# Fitting a nanobody to a MoaD/ThiS family protein

A phenylalanine on a helix near the end of the target chain dominates this site, with several nanobody side chains gathered around it. The target is a MoaD/ThiS family protein from Gallionellaceae.

Target sequence: MNKFFRSLFGFSLESRHEIEIMYFGRVSDFLMMTSERVGISMEKYTLEQMLNRLRKRGDRWAYELDNSYVICLINGKNALLSDNLKAGDEVGIYSRESMFEM

Starting nanobody: EVQLQASGGGLVQAGGSLRLSCAASRSIENFINMGWYRQAPGKQRELVASITIVGDTRYPDSVKGRFAISRDNAENTVYLQMNSLKPEDTAVYYCNTRLYPPESFWGQGTQVTVSS

The predicted pose of the binder on its target:
């Protein structure tokens, strides 16, 4: 009870069960966003599921986040679509071109 | 902290080959970009090869088709294979890496001298 209660209510629910998504290069420019925090469940949540949620926001999101245009890193490391995300993870979404620039 | 150790430079005749190595002091799996640069006396440092964490490569026209960069994550090393060397390739060669989040580290230079 106590540790579960603290994990749910110590801060805002969003800050306790969130990931940070950072957008680089063309992706950032065309989505007009540099970063955001997104809530996740405590159960299994994959990089692919995260990307699908983002793509459903609209046609621009679906186009710009196409797997052929972007590379995703979890905590600075190359990642598979099947990789699980955990609270506190940082997901970097790059256009392939932006990886040469930074 | 990352240390980069470059090696493989030397004196070679025009038309010859050299292979440069850049060994990192730790795993390179999170190195977003690794590259080789060169600087000749009186000239600005210029990129000669770059490779990304996913294996994409880029070369300037002056070396394209002659130089090949590769990375070996198991050996924590990046290589530059230099073929068909020309006197114009004479320079000090430096390896560089960028991490996530962006930190940049440079190795010491290794001299490549191509004699005609």
């Amino acid at each position: 009870m106590n540790k579960f209660f603290r994990s749910l209510f110590g801060f805002s629910l969003e800050s306790r069960h969130e990931i940070e998504i950072m957008y680089f290069g063309r992706v950032s420019d065309f989505l007009m966003m540099t970063s955001e925090r997104v809530g996740i469940s405590m159960e299994k949540y994959t990089l692919e599921q995260m990307l699908n949620r983002l793509r459903k926001r609209g046609d621009r999101w679906a186009y710009e986040l196409d797997n052929s245009y972007v590379i995703c890193l979890i905590n600075g490391k190359n990642a598979l679509l099947s990789d699980n995300l955990k609270a506190g993870d940082e997901v970097g979404i790059y256009s392939r071109e932006s990886m040469f620039e930074m | 902290e990352v240390q980069l150790q470059a090696s493989g430079g030397g004196l070679v005749q025009a038309g010859g080959s050299l292979r440069l190595s850049c060994a990192a002091s730790r795993s390179i799996e999170n190195f977003i970009n690794m590259g080789w640069y060169r600087q000749a006396p009186g000239k600005q440092r210029e990129l000669v090869a770059s490779i990304t964490i996913v294996g994409d490569t880029r070369y300037p026209d002056s070396v394209k088709g002659r130089f090949a960069i590769s990375r070996d994550n198991a050996e924590n090393t990046v290589y530059l294979q230099m073929n068909s060397l020309k006197p114009e390739d004479t320079a000090v060669y430096y390896c560089n890496t960028r991490l996530y989040p962006p930190e940049s580290f440079w190795g010491q230079g290794t001299q490549v001298t191509v004699s005609s």

All structures here are predicted, and every effect on binding is computed from them rather than measured. Residues are numbered sequentially along each chain, not by an antibody scheme.

That phenylalanine, target Phe100, shares its helix with Arg96, Glu97 and Met99, while the target's strands present Ile71, Leu73 and Tyr94 and a loop presents Lys77. Each mutant makes one change to the reference, the best nanobody so far, and is compared with it.

## 1. P102N

Binder Pro102, in CDR3, only grazes target Met102. What happens when it becomes asparagine?

The mutant is more likely to bind, by the model, and becomes the reference. Asn102 has no lasting contact itself, but binder Asn33 and Arg98 gain hydrogen bonds to the target backbone, and binder Tyr37 replaces Arg98 against target Met102. Some packing on target Leu73 and Met22 is lost. The benefit seems indirect: removing proline's constraint may let the loop settle differently.

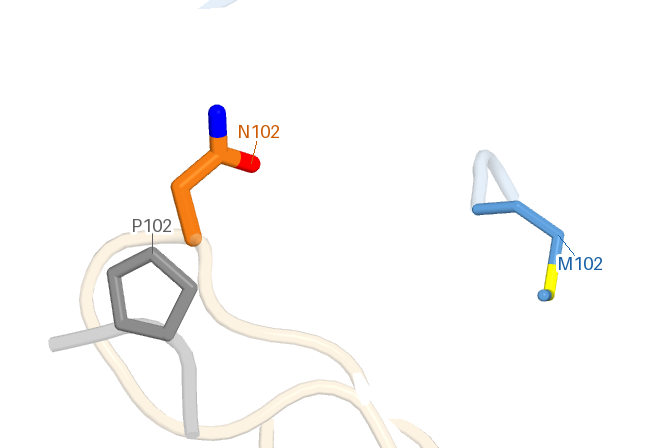
P102N beside target Met102, with the old side chain gray, the new one orange and the target blue. These views use one predicted model apiece and draw its polar contacts as dashes; the text follows the consensus of the predictions, so the two can differ.

## 2. Y100N

Binder Tyr100, in CDR3, lies against target Leu73, Gly76, Glu90 and Tyr94 and hydrogen-bonds to Glu90. How does asparagine compare?

By the model, binding is less likely. Asn100 keeps no steady hold on the target, probably because a short amide can neither cover the ring's patch nor reach Glu90.

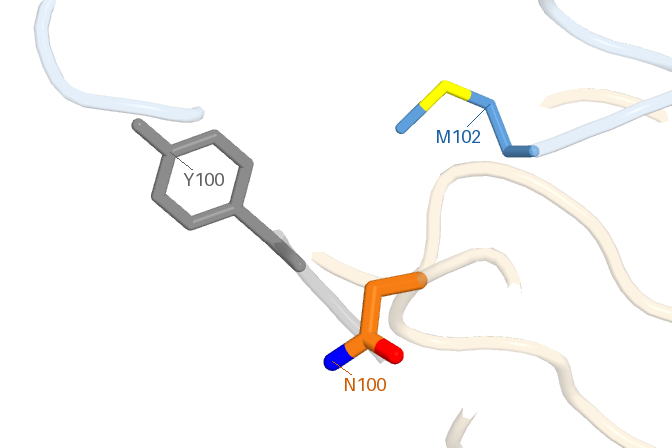
Y100N and target Met102, with the old binder laid onto the new pose.

## 3. R58Y

In CDR2, binder Arg58 forms a salt bridge with target Glu97 and rests on target Phe100. What does tyrosine do here?

It lowers the modelled likelihood of binding. Tyr58 still meets Phe100, but a neutral ring cannot form the salt bridge, which is the likely cost.

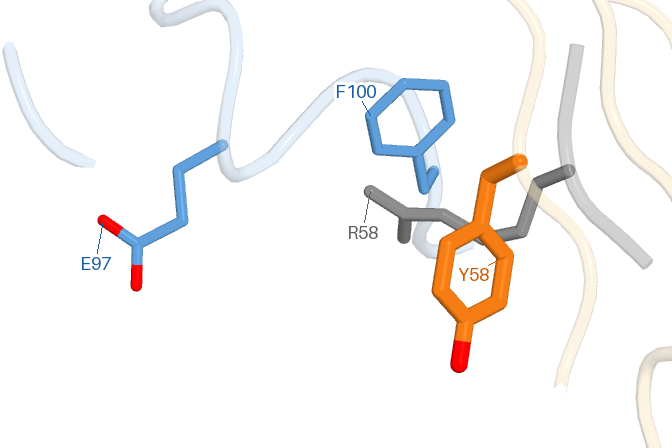
R58Y with target Glu97 and Phe100.

## 4. Y100H

Binder Tyr100 spans the target patch around Leu73, Glu90 and Tyr94. What if its ring is exchanged for histidine's?

The model rates this mutant less likely to bind. His100 merely brushes target Met102, suggesting that a smaller, more polar ring cannot replace tyrosine's surface and hydroxyl.

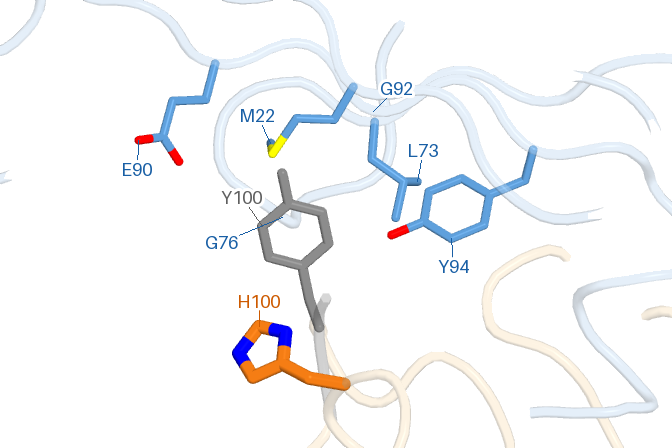
Y100H with target Met22, Leu73, Gly76, Glu90, Gly92 and Tyr94.

## 5. T52F

Binder Thr52, in CDR2, sits against target Met99 and Phe100. How does phenylalanine fare in its place?

The mutant is far less likely to bind, by the model. Phe52 keeps both contacts and adds target Ile71 and Arg96, but binder Ile53 comes off target Lys77 and Met99, and binder Arg58 ends up near the like charge of target Arg96. The ring appears to gain its contacts by displacing its neighbours.

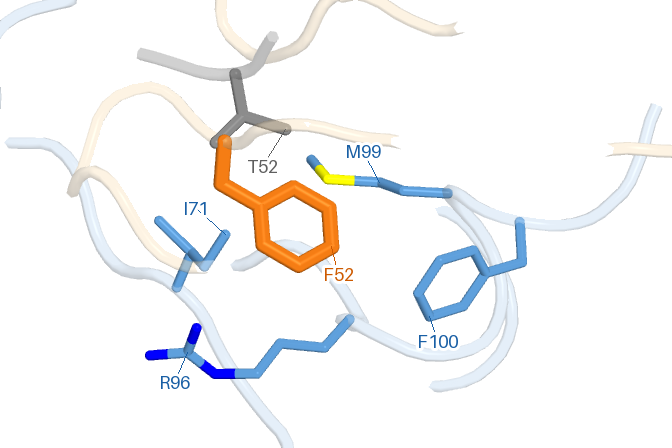
T52F with target Ile71, Arg96, Met99 and Phe100.

## 6. R58K

Binder Arg58 pairs with target Glu97 and leans on target Phe100. What follows from a change to lysine?

The modelled chance of binding is about the same, so the reference keeps arginine. Lys58 makes both contacts, which suggests that a positive charge on a long chain matters more than the exact end group.

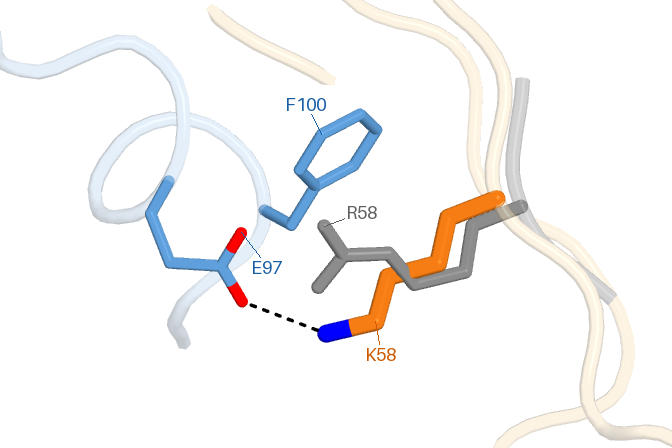
R58K with target Glu97 and Phe100.

## 7. R98M

Binder Arg98, in CDR3, hydrogen-bonds to the backbone of target Ser98 and Glu101. What is the effect of methionine?

The model finds binding about as likely as before, and the change is not kept. Met98 has no steady target contact, so those hydrogen bonds seem to add little, though a new contact between binder Tyr100 and target Met22 may partly compensate.

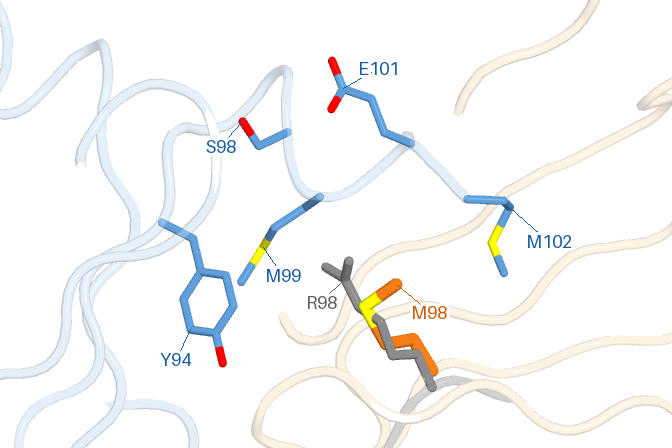
R98M with target Tyr94, Ser98, Met99, Glu101 and Met102.

## 8. R58T

Suppose threonine replaces binder Arg58, the partner of target Glu97 and Phe100. How does the design respond?

Binding becomes less likely in the model. Thr58 hardly reaches Phe100 and makes no salt bridge, and the bridge from binder Glu29 to target Lys77 also disappears. As with tyrosine, the missing charge is a plausible cause, here joined by lost reach.

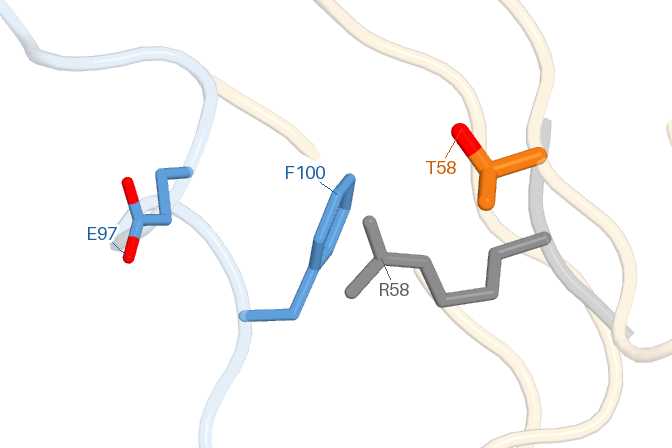
R58T with target Glu97 and Phe100.

## 9. V54L

Binder Val54, in CDR2, touches target Ile71. What does leucine's extra carbon do?

It leaves the nanobody less likely to bind, by the model. Leu54 keeps Ile71 and adds target Asn78, but neighbouring binder Ile53 loses target Lys77 and Met99. The longer side chain may shift how CDR2 sits.

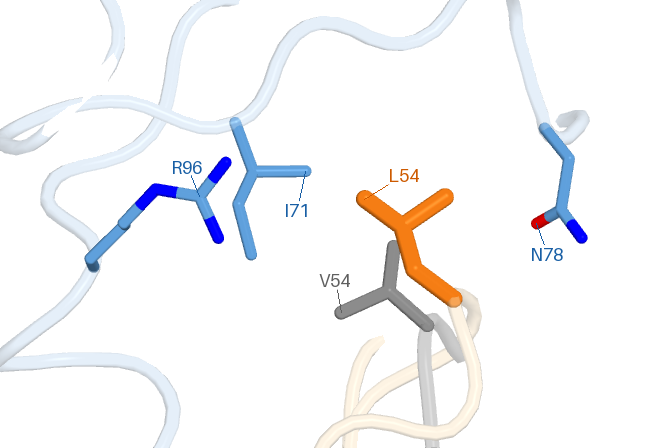
V54L with target Ile71, Asn78 and Arg96.

## 10. S50Y

Binder Ser50, in CDR2, borders target Phe100. How does a tyrosine there compare?

This mutant is predicted to be less likely to bind. Tyr50 contacts target Met99 and Phe100 and hydrogen-bonds to the Met99 backbone, yet binder Ile53 again loses target Lys77 and Met99. As at position 52, there may be too little room for a ring.

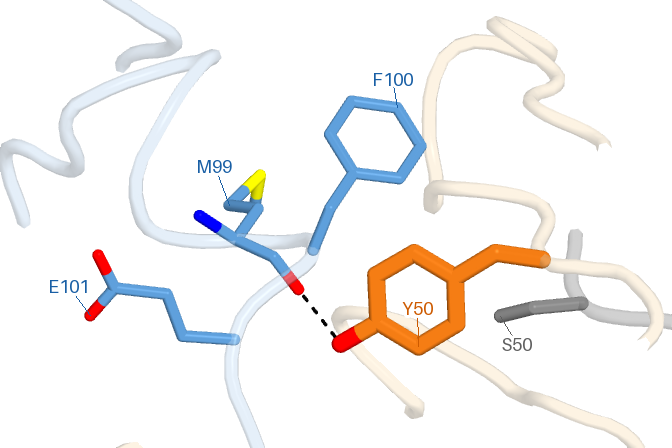
S50Y with target Met99, Phe100 and Glu101.

## 11. Y100R

Binder Tyr100 covers target Leu73 and Tyr94 and hydrogen-bonds to the acidic target Glu90. What happens with arginine?

The modelled likelihood of binding falls. Arg100 forms no salt bridge with Glu90, nor any other stable target contact. Together with asparagine and histidine, this points to a need for tyrosine's shape that an opposite charge does not meet.

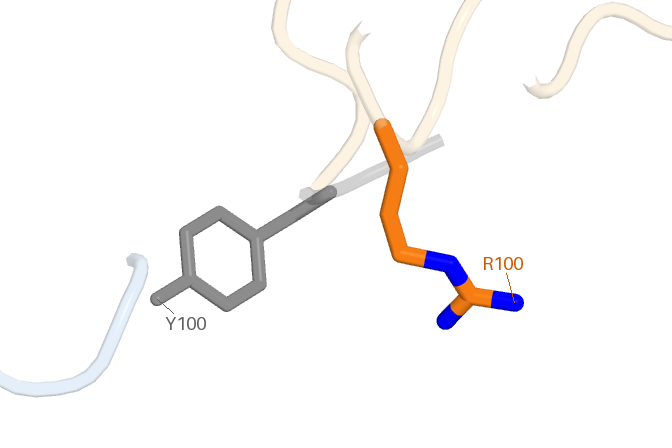
Y100R, with the old binder laid onto the new pose and no target residue drawn.

## 12. E29Y

Binder Glu29, in CDR1, makes a salt bridge with target Lys77. What comes of changing it to tyrosine?

By the model, binding is far less likely. The mutant cannot be placed on the target with confidence, so its contacts are unknown. One inference is that the charge pair helps fix the nanobody's orientation.

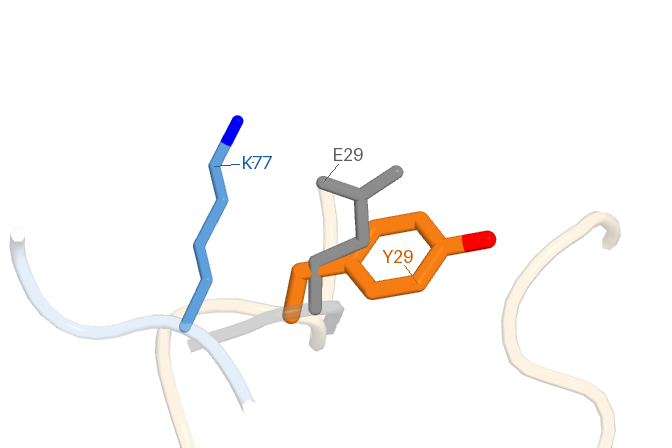
E29Y and target Lys77, with the mutant laid onto the earlier design's pose.

## 13. N33L

Binder Asn33, in CDR1, hydrogen-bonds to the backbone of target Met99 and Glu101. How does leucine fare?

The model makes this mutant more likely to bind, and it becomes the reference, carrying both P102N and N33L. Leu33 gives up the hydrogen bonds and settles against target Phe100. Among other shifts, binder Glu29 gains packing on target Lys77 and binder Ile32 leaves target Met99. Covering the Phe100 ring is probably worth more than polar bonds that must compete with water.

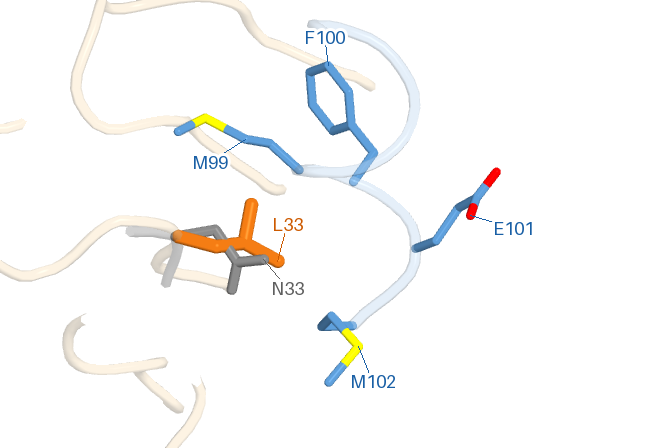
N33L with target Met99, Phe100, Glu101 and Met102.

## 14. I32L

Binder Ile32, in CDR1, now rests on target Tyr94. What does its isomer leucine do?

It makes binding less likely, by the model. Leu32 still touches Tyr94, and the only loss is between binder Ile53 and target Asn78. The contacts do not clearly explain this result.

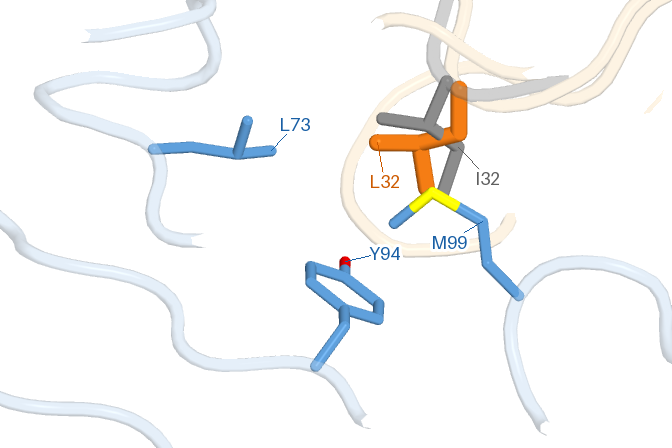
I32L with target Leu73, Tyr94 and Met99.

## 15. G55D

Binder Gly55, in CDR2, has no regular contact with the target. What if it becomes aspartate?

The predicted chance of binding is essentially unchanged, and glycine stays. Binder Arg98 gains a hydrogen bond to the backbone of target Met102, but Asp55 itself finds no target partner, which may be why it is tolerated.

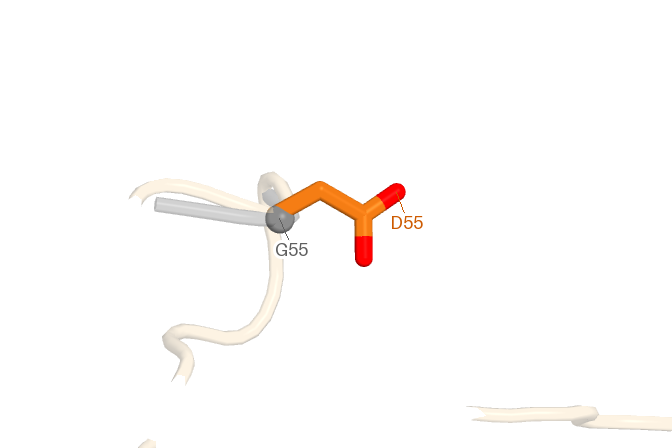
G55D, with no target residue drawn.

## 16. R58W

Binder Arg58 still bridges to target Glu97 and lies on target Phe100. How does tryptophan compare?

The mutant is far less likely to bind, according to the model. Trp58 touches Phe100 without the salt bridge, and binder Ile53 loses target Lys77 and Met99, although other residues gain packing. Lost charge and added bulk probably act together.

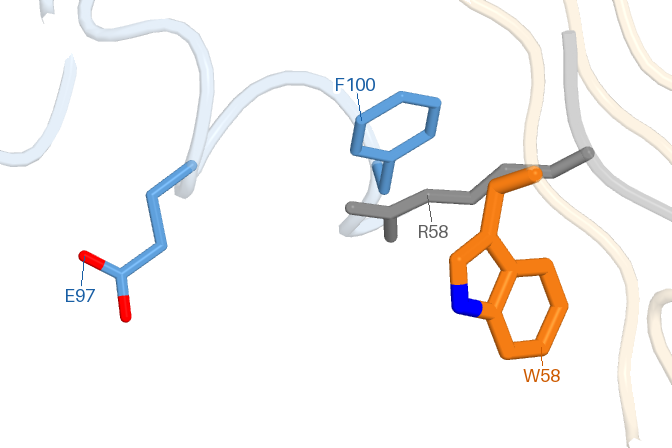
R58W with target Glu97 and Phe100.

## 17. I53L

Binder Ile53, in CDR2, nestles among target Leu73, Lys77, Asn78 and Met99. What is the effect of leucine?

In the model, the nanobody is less likely to bind. Leu53 loses Lys77 while keeping the rest, suggesting that isoleucine's branch near the backbone fits this spot better.

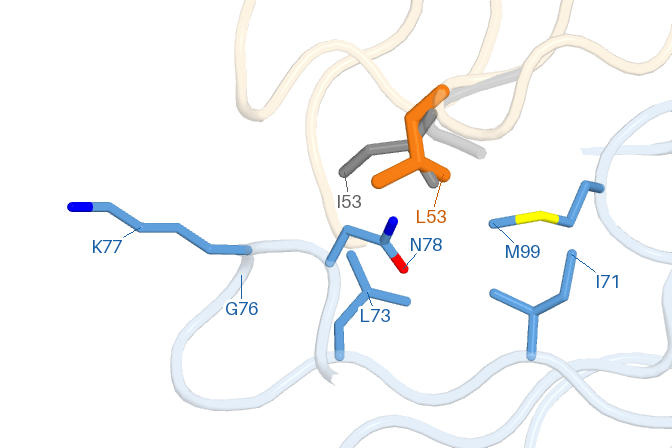
I53L with target Ile71, Leu73, Gly76, Lys77, Asn78 and Met99.

## What the target wants

The best design is mutant 13, with P102N and N33L. By the model it is far more likely to bind than the starting nanobody, and its predicted interface is moderately confident.

Final nanobody: EVQLQASGGGLVQAGGSLRLSCAASRSIENFILMGWYRQAPGKQRELVASITIVGDTRYPDSVKGRFAISRDNAENTVYLQMNSLKPEDTAVYYCNTRLYPNESFWGQGTQVTVSS

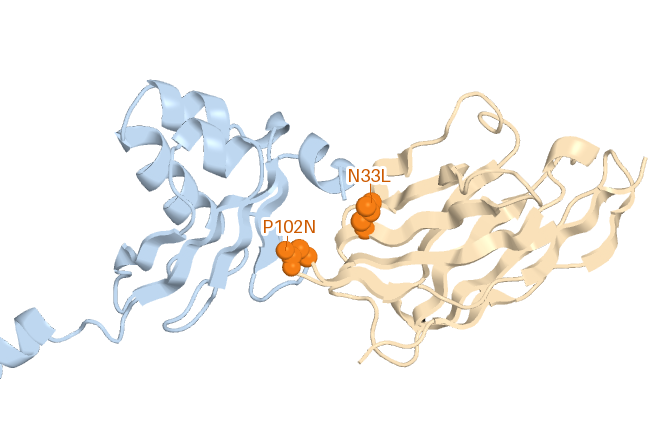
The whole final complex, with the target pale blue, the binder pale orange and the changed side chains as orange spheres.

The predictions favor a close-fitting surround for target Met99 and Phe100: leucine at binder position 33, small residues at 50 and 52, and isoleucine at 53. They also favor matched charges, with binder Glu29 facing target Lys77 and arginine or lysine at 58 facing target Glu97. Binder Asp56 pairs with target Arg96, though no mutant tests it. In CDR3 they prefer tyrosine at 100, covering the patch around target Leu73, Glu90 and Tyr94, and asparagine over proline at 102. Positions 55 and 98 each tolerate the one change tried.

The changes to avoid, by the model, are aromatic rings at binder positions 50 and 52, loss of charge at 29 or 58, replacement of Tyr100, and leucine in place of the beta-branched Ile32, Ile53 or Val54.